Substitutions in an antibody Fv directed at a SufE family protein

The starting design was an antibody Fv modelled against a largely helical, glutamate-rich face of a SufE family protein from Planctomycetota. All structures and binding changes described here were predicted computationally, and none was observed experimentally.

Target: MSGQLTQRIDDLAAEFAELEPRERLELLLEFSEKLPPLPPEFAEQRDQQLGRVQECQTPVYLWTDLVDGRVRIVADVAPEAPTVKGFVSILVELFSGVSPDEVLTAPGDLVQRFGLVDALGMVRMRGLQAIAHHIRRKVAAQMST

Starting design: VH: QVQLQESGPGLVKPSETLSLTCTVSGFSFYFYYDHWVRQAPGKGLEWLGVISSLGRTNYNTPFTSRLTISVDTSKNQFSLKLSSVTAADTAVYYCARSLIRPFAHWGQGTLVTVSS VL: EIVLTQSPDFQSVTPKEKVTITCRASQSSRARLHWYQQKPDQSPKLLIKHASKLLSGIPSRFSGSGSGTDFTLTINSLEAEDAATYYCQQSLRLSSTFGQGTKLEIK

Here is the predicted structure of the unmutated complex.
Amino acid sequence: MSGQLTQRIDDLAAEFAELEPRERLELLLEFSEKLPPLPPEFAEQRDQQLGRVQECQTPVYLWTDLVDGRVRIVADVAPEAPTVKGFVSILVELFSGVSPDEVLTAPGDLVQRFGLVDALGMVRMRGLQAIAHHIRRKVAAQMST
Amino acid sequence: QVQLQESGPGLVKPSETLSLTCTVSGFSFYFYYDHWVRQAPGKGLEWLGVISSLGRTNYNTPFTSRLTISVDTSKNQFSLKLSSVTAADTAVYYCARSLIRPFAHWGQGTLVTVSS
Amino acid sequence: EIVLTQSPDFQSVTPKEKVTITCRASQSSRARLHWYQQKPDQSPKLLIKHASKLLSGIPSRFSGSGSGTDFTLTINSLEAEDAATYYCQQSLRLSSTFGQGTKLEIK
């Protein structure tokens, strides 16, 4: 059943819905503190602009691959963008260790589902949605020969 | 449904290391946060620490020098090690799981007695 | 570090009475406040999350209120099965603190 990730997303959306928009931003800040430090080998790639999510105005670097048939995500986000970093941290936690099929069938409207439009505005929302879409494209590419 | 179950020795000698494992069964959810909580006989609940799905830990201040929490995702288990125990560490030990903040899922608890 | 202080520590109550338990935080925070029930020899059970959100399956006689530093758990028309110890909890940034507990016994 490919609905497990969708259920996780719905559970998290329900937690956000119990908060006022300003409190949702504070929750994103808590998540920003959970993002692991960038491993040194990826820091070299970042310095060469590899992994950059071009559709996002905020400097976001993502590396998505499959390890033992499960998604692995490594991410780096500029420290000046803590709400973006918080959202990226949520994506890393949601998708890490998940099967590719679950990632590809999961809802794509996470910013709306988490009620973050009211807190962030439309420009920031489009950037965050682009980050989620980028992960799904990379997962799809990894499943191809 | 998610179920948590503590396991480990019920008797530990003073100065040794208390070691417990929590086995998680049912739906595996990588996003969860896993906690250890203890309760000395006749006393209240005491939060010991947490491990995130990505392996990040945080420990209650009195325990930072003695406590290690770890995870083995291949076995759906997380573990507690508390070194240099004394009789004051005699308690029922619970594992618990949160999605964000409230502890919605608890193990049954296991009594660990520290005695010669 | 936030300390949660519950009041009373112990109360002997009559069935059908309204019971009020308070929880006071040593300082205001954005940590969420939750209430748990623990019956003898059982694990704690979450009753109320986020100060006032009653969990599915919990009797409607339980309610929670409060914000800032002062929070209240109320049991309207106490039942015999409500004899238990009640704990408040707050959580913040991978951390948690419990109140010392309030034990309710039926007369």
């Amino acid at each position: 059943m490919s609905g497990q990730l969708t259920q996780r997303i719905d559970d998290l959306a329900a937690e956000f819905a119990e908060l006022e928009p300003r409190e949702r931003l504070e929750l994103l800040l808590e998540f920003s503190e959970k993002l692991p430090p960038l491993p040194p080998e990826f820091a070299e790639q970042r310095d060469q602009q590899l992994g950059r999510v071009q559709e996002c105005q905020t400097p976001v670097y993502l590396w998505t691959d499959l390890v033992d048939g499960r998604v692995r995500i490594v991410a780096d986000v500029a420290p000046e963008a803590p709400t973006v970093k918080g959202f990226v941290s949520i994506l890393v936690e949601l998708f890490s260790g998940v099967s590719p099929d679950e990632v590809l069938t999961a809802p794509g409207d996470l910013v709306q589902r988490f009620g973050l439009v009211d807190a962030l505005g439309m420009v920031r929302m489009r950037g965050l949605q682009a980050i989620a879409h980028h992960i799904r494209r990379k997962v799809a590419a990894q499943m191809s020969t | 449904q998610v179920q948590l179950q503590e396991s480990g020795p019920g008797l530990v000698k003073p100065s040794e290391t208390l070691s417990l494992t929590c086995t998680v069964s049912g739906f595996s959810f990588y996003f969860y946060y896993d906690h250890w909580v203890r309760q000395a006989p006749g006393k209240g609940l005491e939060w010991l620490g947490v491990i995130s799905s990505l392996g990040r830990t945080n420990y209650n201040t009195p325990f930072t020098s003695r406590l290690t929490i770890s995870v083995d995702t291949s076995k759906n288990q997380f573990s507690l090690k508390l070194s240099s125990v004394t009789a004051a560490d005699t308690a029922v030990y619970y594992c618990a799981r949160s999605l964000i903040r409230p502890f919605a899922h608890w193990g049954q608890g296991t009594l660990v007695t520290v005695s010669s | 570090e936030i300390v949660l202080t519950q009041s009373p520590d112990f109360q002997s109550v009559t069935p059908k009475e309204k019971v009020t338990i308070t929880c006071r935080a040593s300082q205001s925070s954005r940590a969420r406040l939750h209430w748990y029930q623990q019956k003898p020899d059982q694990s704690p059970k979450l009753l109320i999350k986020h100060a006032s959100k009653l969990l599915s399956g919990i009797p409607s006689r339980f309610s929670g209120s409060g914000s800032g530093t002062d929070f209240t758990l109320t049991i309207n028309s106490l039942e015999a099965e409500d004899a238990a110890t009640y704990y408040c909890q707050q959580s913040l940034r991978l951390s948690s603190t419990f109140g010392q507990g309030t034990k309710l016994e039926i007369k």

The prefixes H: and L: mark the heavy and light chains, unprefixed residues belong to the target, and numbering is sequential along each chain.

H:Phe31 and H:Ile100 lay against a nonpolar patch formed by Leu12, Leu27, Phe31 and Leu94, while H:Tyr33 hydrogen-bonded to Glu93. Salt bridges joined H:Arg101 to Glu30, L:Arg30 to Glu26, L:Arg32 to Glu23, and L:Lys49 to Glu15 and Glu18. Each round modified the working design, the best variant so far, and was compared with it.

1. Serine in place of H:Phe27, glutamine in place of H:Ser28 and aspartate in place of H:Leu99 reduced predicted binding. The phenylalanine had rested on Gln4 and the leucine on Asp11. The variant could not be placed reliably. Repulsion between the new aspartate and Asp11 was plausible, but was not tested separately.

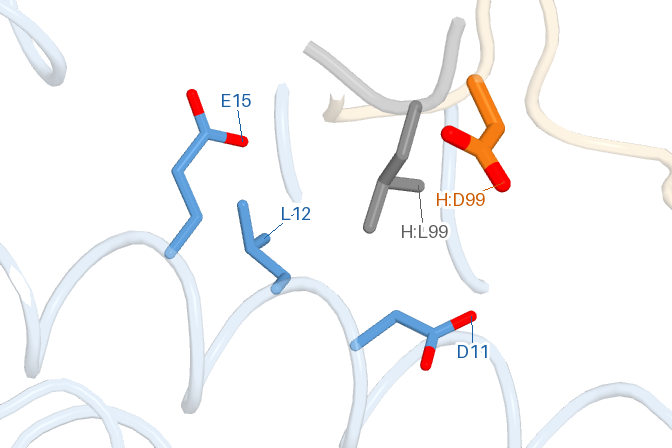
Aspartate in place of H:Leu99 near Asp11, Leu12 and Glu15, with the old side chain gray, the new one orange and target residues blue. These views use one predicted model apiece and draw its polar contacts as dashes; the text counts only contacts that most of the models share.

2. Glutamine in place of H:Ile100 underperformed in silico. Isoleucine had contacted Leu12, Glu15 and Leu27. No dependable structure emerged, but a polar amide probably suited the two leucines less well.

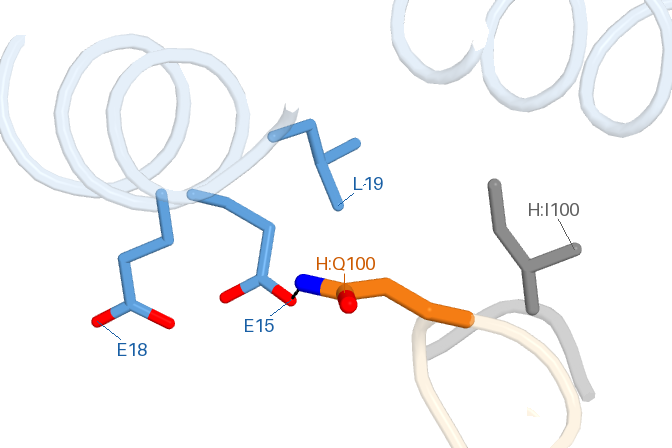
Glutamine in place of H:Ile100 with Glu15, Glu18 and Leu19, the previous binder superposed on the new pose.

3. Tyrosine in place of L:Arg30, tryptophan in place of L:Leu92 and valine in place of L:Leu94 were together expected to reduce affinity. They removed the arginine paired with Glu26 and altered the residues beside Glu30 and Lys34. The resulting binding mode was uncertain, leaving the cause unresolved.

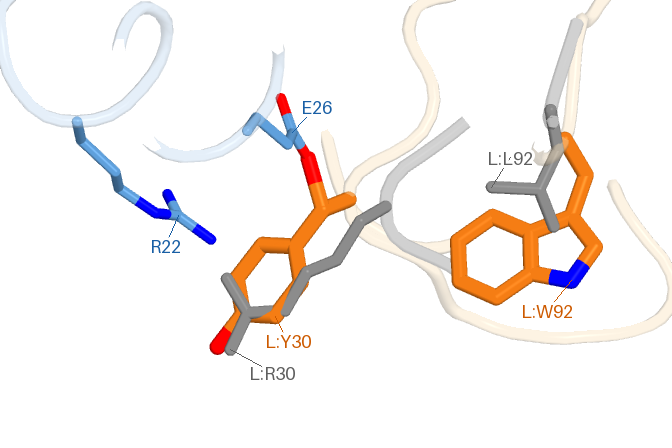
Tyrosine in place of L:Arg30 and tryptophan in place of L:Leu92 with Arg22 and Glu26, the previous binder superposed.

4. Serine in place of H:Tyr33 greatly improved predicted binding and was carried forward. The tyrosine's hydrogen bond to Glu93 disappeared, and serine only grazed Lys34. However, the Fv shifted: H:Ser53 now bonded to Glu93, and H:Ser52 and the H:Tyr32 backbone reached Lys34, although L:Arg93 lost its backbone bond to Glu30. Removing the bulky CDR-H1 ring apparently let neighbouring residues fit better.

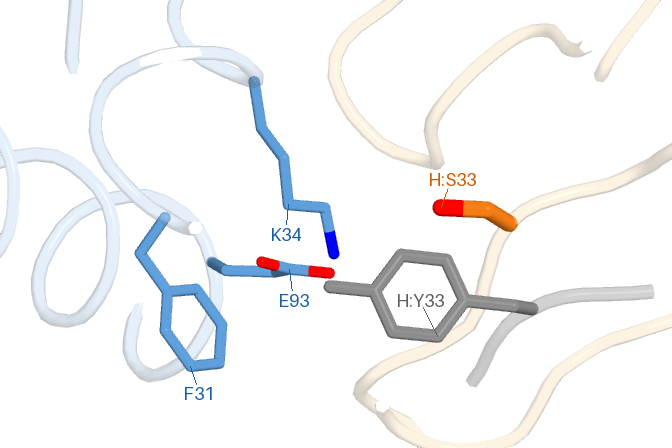
Serine in place of H:Tyr33 with Phe31, Lys34 and Glu93.

5. Leucine in place of L:Arg93 was superior by the score and was retained. Arginine had formed a salt bridge with Glu33. Leucine instead lay against Leu27, Glu30, Phe31 and Lys34, and restored the backbone hydrogen bond to Glu30. Extending nonpolar coverage from CDR-L3 probably outweighed the lost charge pair.

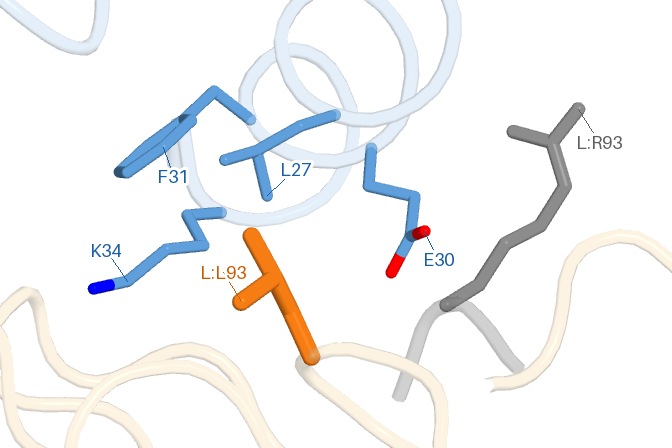
Leucine in place of L:Arg93 with Leu27, Glu30, Phe31 and Lys34, the previous binder superposed.

6. Histidine in place of both H:Phe31 and L:Arg32, with tyrosine in place of L:Leu93, sharply reduced predicted binding. Two of the original side chains had covered the nonpolar patch, and the arginine had paired with Glu23 and Glu26. Added polarity over the patch may have been costly, but the new contacts could not be established.

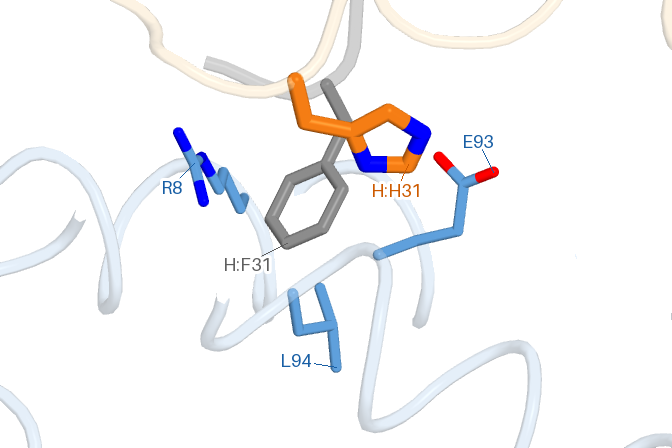
Histidine in place of H:Phe31 with Arg8, Glu93 and Leu94, the previous binder superposed.

7. Isoleucine in place of L:Leu93 left predicted binding essentially unchanged. It kept the same partners and the backbone bond to Glu30, suggesting that either aliphatic shape fitted. Leucine stayed in the working design.

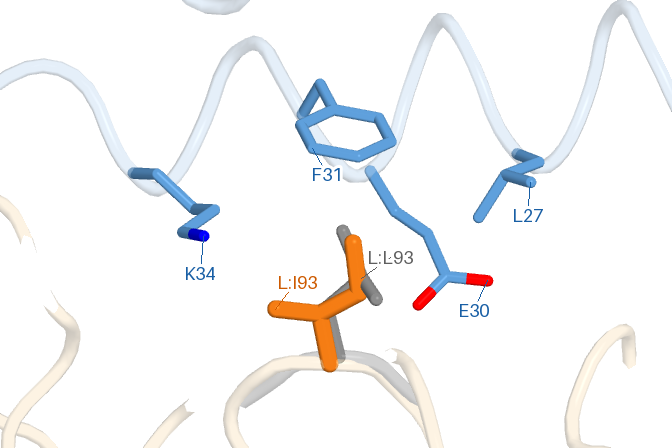
Isoleucine in place of L:Leu93 with Leu27, Glu30, Phe31 and Lys34.

8. Asparagine in place of H:Ser33 performed comparably in silico and was not adopted. It turned a marginal contact with Lys34 into a hydrogen bond, whose benefit may have been offset by the cost of displacing water.

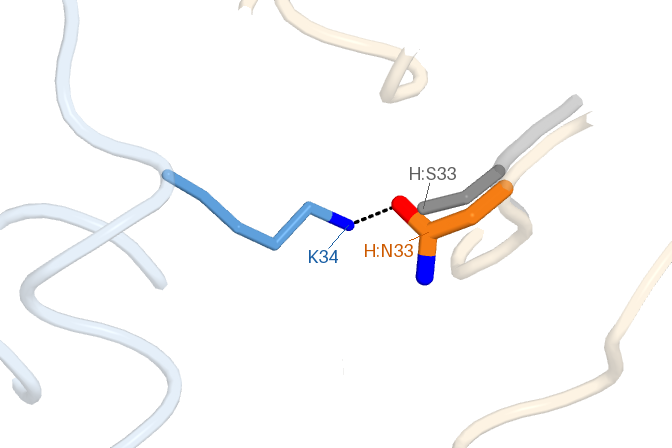
Asparagine in place of H:Ser33 beside Lys34.

9. Leucine in place of H:Phe31, arginine in place of H:Ile100 and tyrosine in place of L:Leu92 made little difference to predicted binding. Leucine preserved most of the phenylalanine's contacts, and tyrosine remained against Glu30. Arginine lost the contact with Leu27 but touched Phe31 and formed a salt bridge with Glu15. Gains and losses may have cancelled, and the set was not kept.

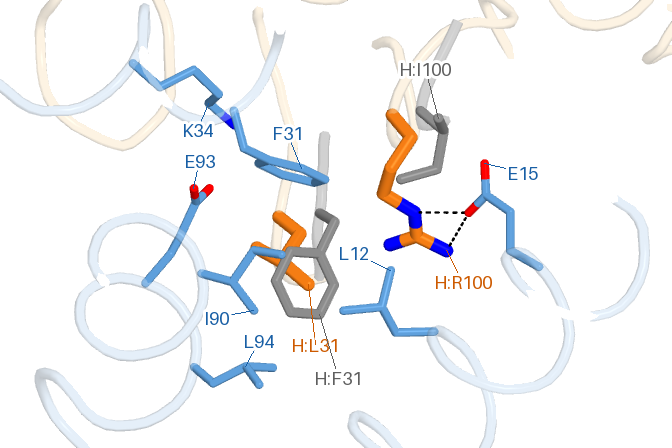
Leucine in place of H:Phe31 and arginine in place of H:Ile100 with Leu12, Glu15, Phe31, Glu93 and Leu94.

10. Tyrosine in place of both H:Leu54 and L:Leu94, with histidine in place of H:Arg101, was far inferior by the score. H:Tyr54 gained hydrogen bonds to Glu93 and the Lys34 backbone but lost the leucine's contact with Pro36. The Glu30 salt bridge became a hydrogen bond, and L:Tyr94 did not reach Glu33 as leucine had. The new polar contacts evidently did not compensate, though no single substitution could be blamed.

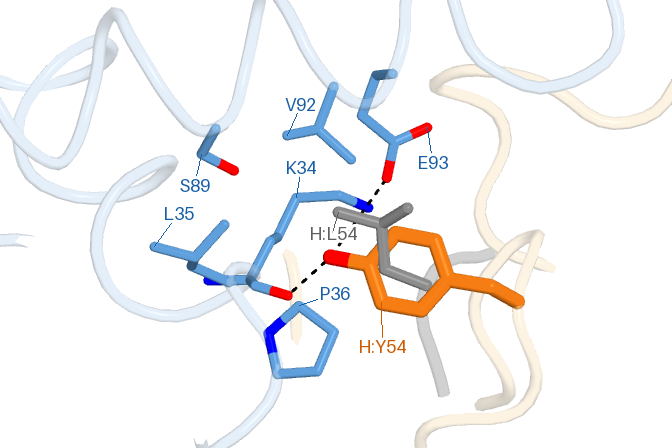
Tyrosine in place of H:Leu54 with Lys34, Pro36, Val92 and Glu93.

11. With phenylalanine in place of H:Tyr30, predicted binding was about the same, and tyrosine was kept. The ring still met Arg8 and Glu93, so the hydroxyl's lost bond to Arg8 seemed to have contributed little.

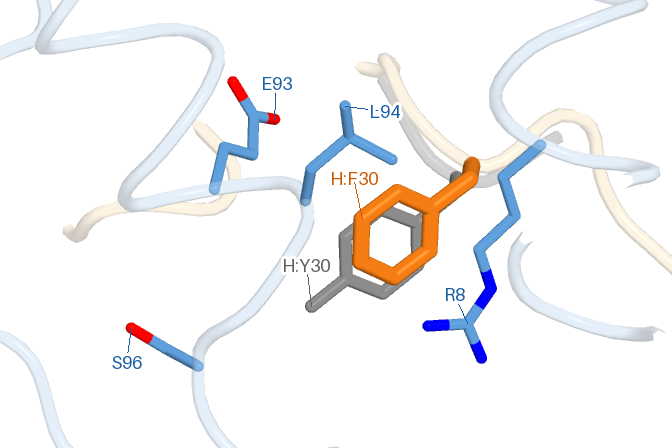
Phenylalanine in place of H:Tyr30 with Arg8, Glu93, Leu94 and Ser96.

12. Tryptophan in place of L:Arg32 roughly matched the working design in silico and was not retained. Salt bridges to Glu23 and Glu26 gave way to ring contacts with Leu19 and Glu23. This packing, with new hydrogen bonds to the target backbone elsewhere, may have balanced the lost charge.

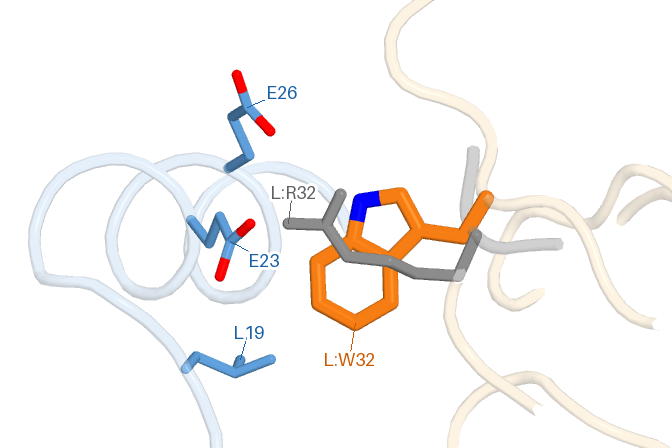
Tryptophan in place of L:Arg32 with Leu19, Glu23 and Glu26.

13. Glycine in place of H:Tyr32, leucine in place of H:Arg101 and serine in place of L:Arg30 were expected to enhance affinity, and all entered the working design. Whereas tyrosine had scarcely reached the target, the glycine backbone hydrogen-bonded to Glu93. Leucine kept the Leu27 contact without the Glu30 salt bridge, and serine gave up packing against Glu26. In CDR-H2, H:Ser53 settled against Glu93 and H:Leu54 against Val92. Smaller side chains may have allowed a closer fit, but their contributions were not separated.

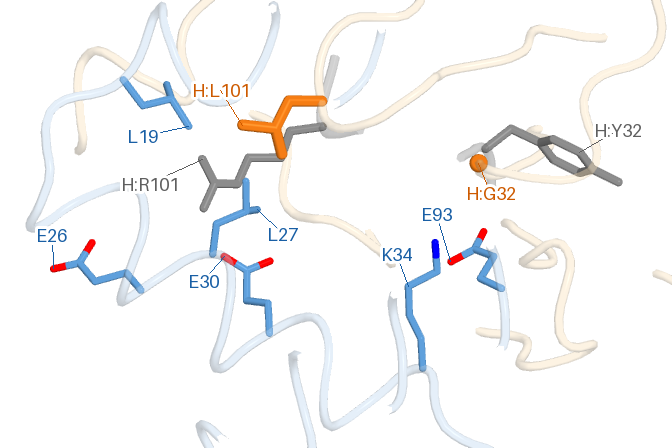
Leucine in place of H:Arg101 and glycine in place of H:Tyr32 with Leu27, Glu30, Lys34 and Glu93.

14. Arginine in place of H:Leu54, tyrosine in place of H:Arg56 and serine in place of L:Ala31 underperformed severely in silico. H:Arg54 still touched Pro36 but not Val92 or Glu93, and H:Tyr56 lacked the former hydrogen bonds to the backbone of Glu33 and Leu35. The H:Gly32 bond to Glu93 also vanished. These losses probably outweighed the serine's new bonds to Glu23.

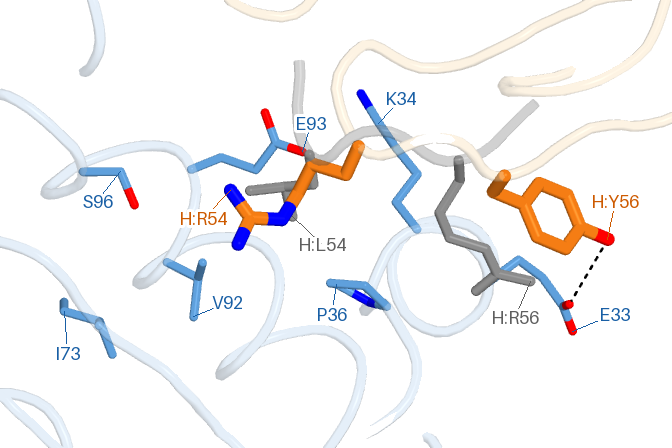
Arginine in place of H:Leu54 and tyrosine in place of H:Arg56 with Glu33, Lys34, Pro36, Val92 and Glu93.

15. Tryptophan in place of H:Ile100 was expected to reduce affinity. The ring reached Asp11, Phe31, Glu93 and Leu94 but abandoned the isoleucine's contacts with Phe16 and Leu27. Meanwhile, H:Phe31 lost Leu12 and Phe31, and H:Gly32 lost its Glu93 bond. The indole appeared to compete for surface that CDR-H1 already covered.

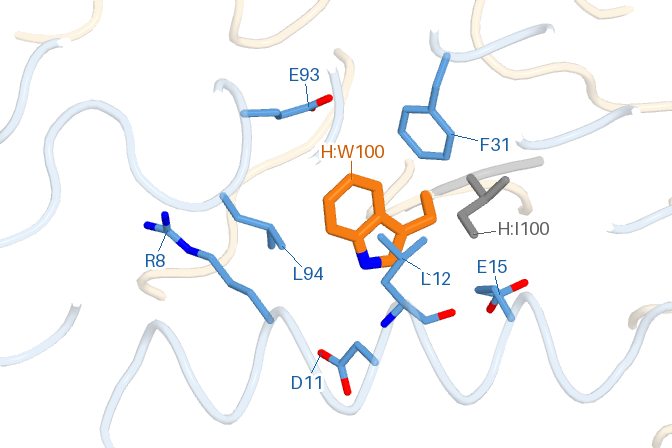
Tryptophan in place of H:Ile100 with Asp11, Leu12, Glu15, Phe31, Glu93 and Leu94.

16. Arginine in place of H:Ser52, tyrosine in place of H:Leu54 and isoleucine in place of L:Leu93 greatly reduced predicted binding. Where serine had just brushed Lys34, arginine brought a like charge close to it. Tyrosine lost the contacts with Val92 and Glu93, and isoleucine lost that with Phe31. Since isoleucine alone had been neutral in round 7, the heavy-chain substitutions were the likelier cause.

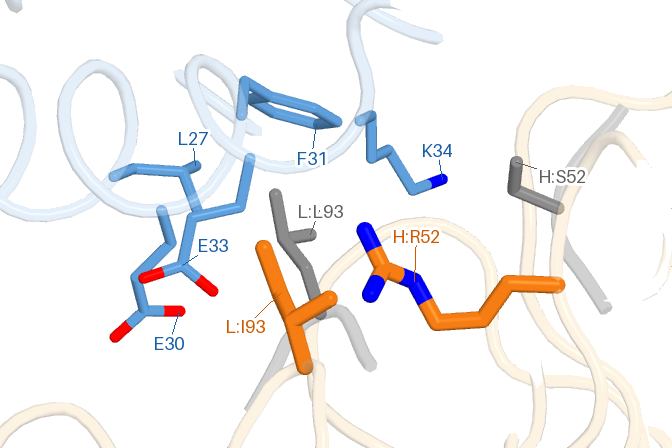
Isoleucine in place of L:Leu93 and arginine in place of H:Ser52 with Leu27, Glu30, Phe31, Glu33 and Lys34.

The best design overall was that of round 13, which carried H:Gly32, H:Ser33, H:Leu101, L:Ser30 and L:Leu93. It far outperformed the starting design in silico, and its interface was predicted with confidence.

Final design: VH: QVQLQESGPGLVKPSETLSLTCTVSGFSFYFGSDHWVRQAPGKGLEWLGVISSLGRTNYNTPFTSRLTISVDTSKNQFSLKLSSVTAADTAVYYCARSLILPFAHWGQGTLVTVSS VL: EIVLTQSPDFQSVTPKEKVTITCRASQSSSARLHWYQQKPDQSPKLLIKHASKLLSGIPSRFSGSGSGTDFTLTINSLEAEDAATYYCQQSLLLSSTFGQGTKLEIK

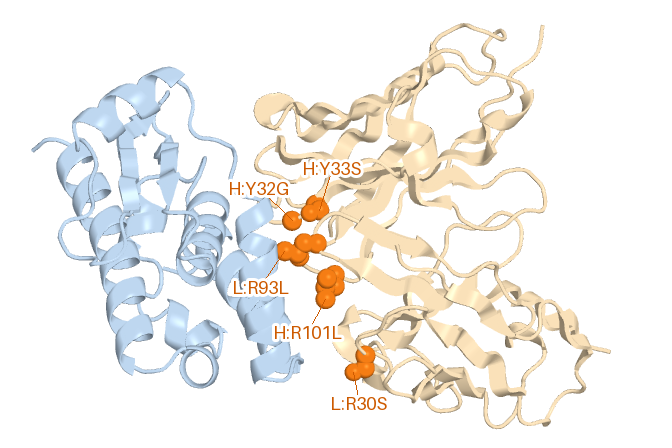
The whole final complex, with the target pale blue, the binder pale orange and side chains that differ from the start as orange spheres.

Although this face was acidic, the predictions favored covering its nonpolar patch with moderately sized hydrophobic side chains: H:Phe31, H:Ile100, H:Leu101 and L:Leu93. They also favored a small residue at H:33, serine or asparagine, and a fit that let H:Ser53 and the H:Gly32 backbone bond to Glu93. Around the patch, the best design set H:Leu54 against Pro36 and Val92, bonded H:Arg56 to the target backbone, and paired L:Lys49 and L:Arg32 with glutamates, although several salt bridges were dispensable. The predictions disfavored tyrosine at H:33 and glutamine or tryptophan at H:100. On the weaker evidence of combined substitutions, they also argued against enlarging H:Leu54 or placing like charges beside Asp11 or Lys34.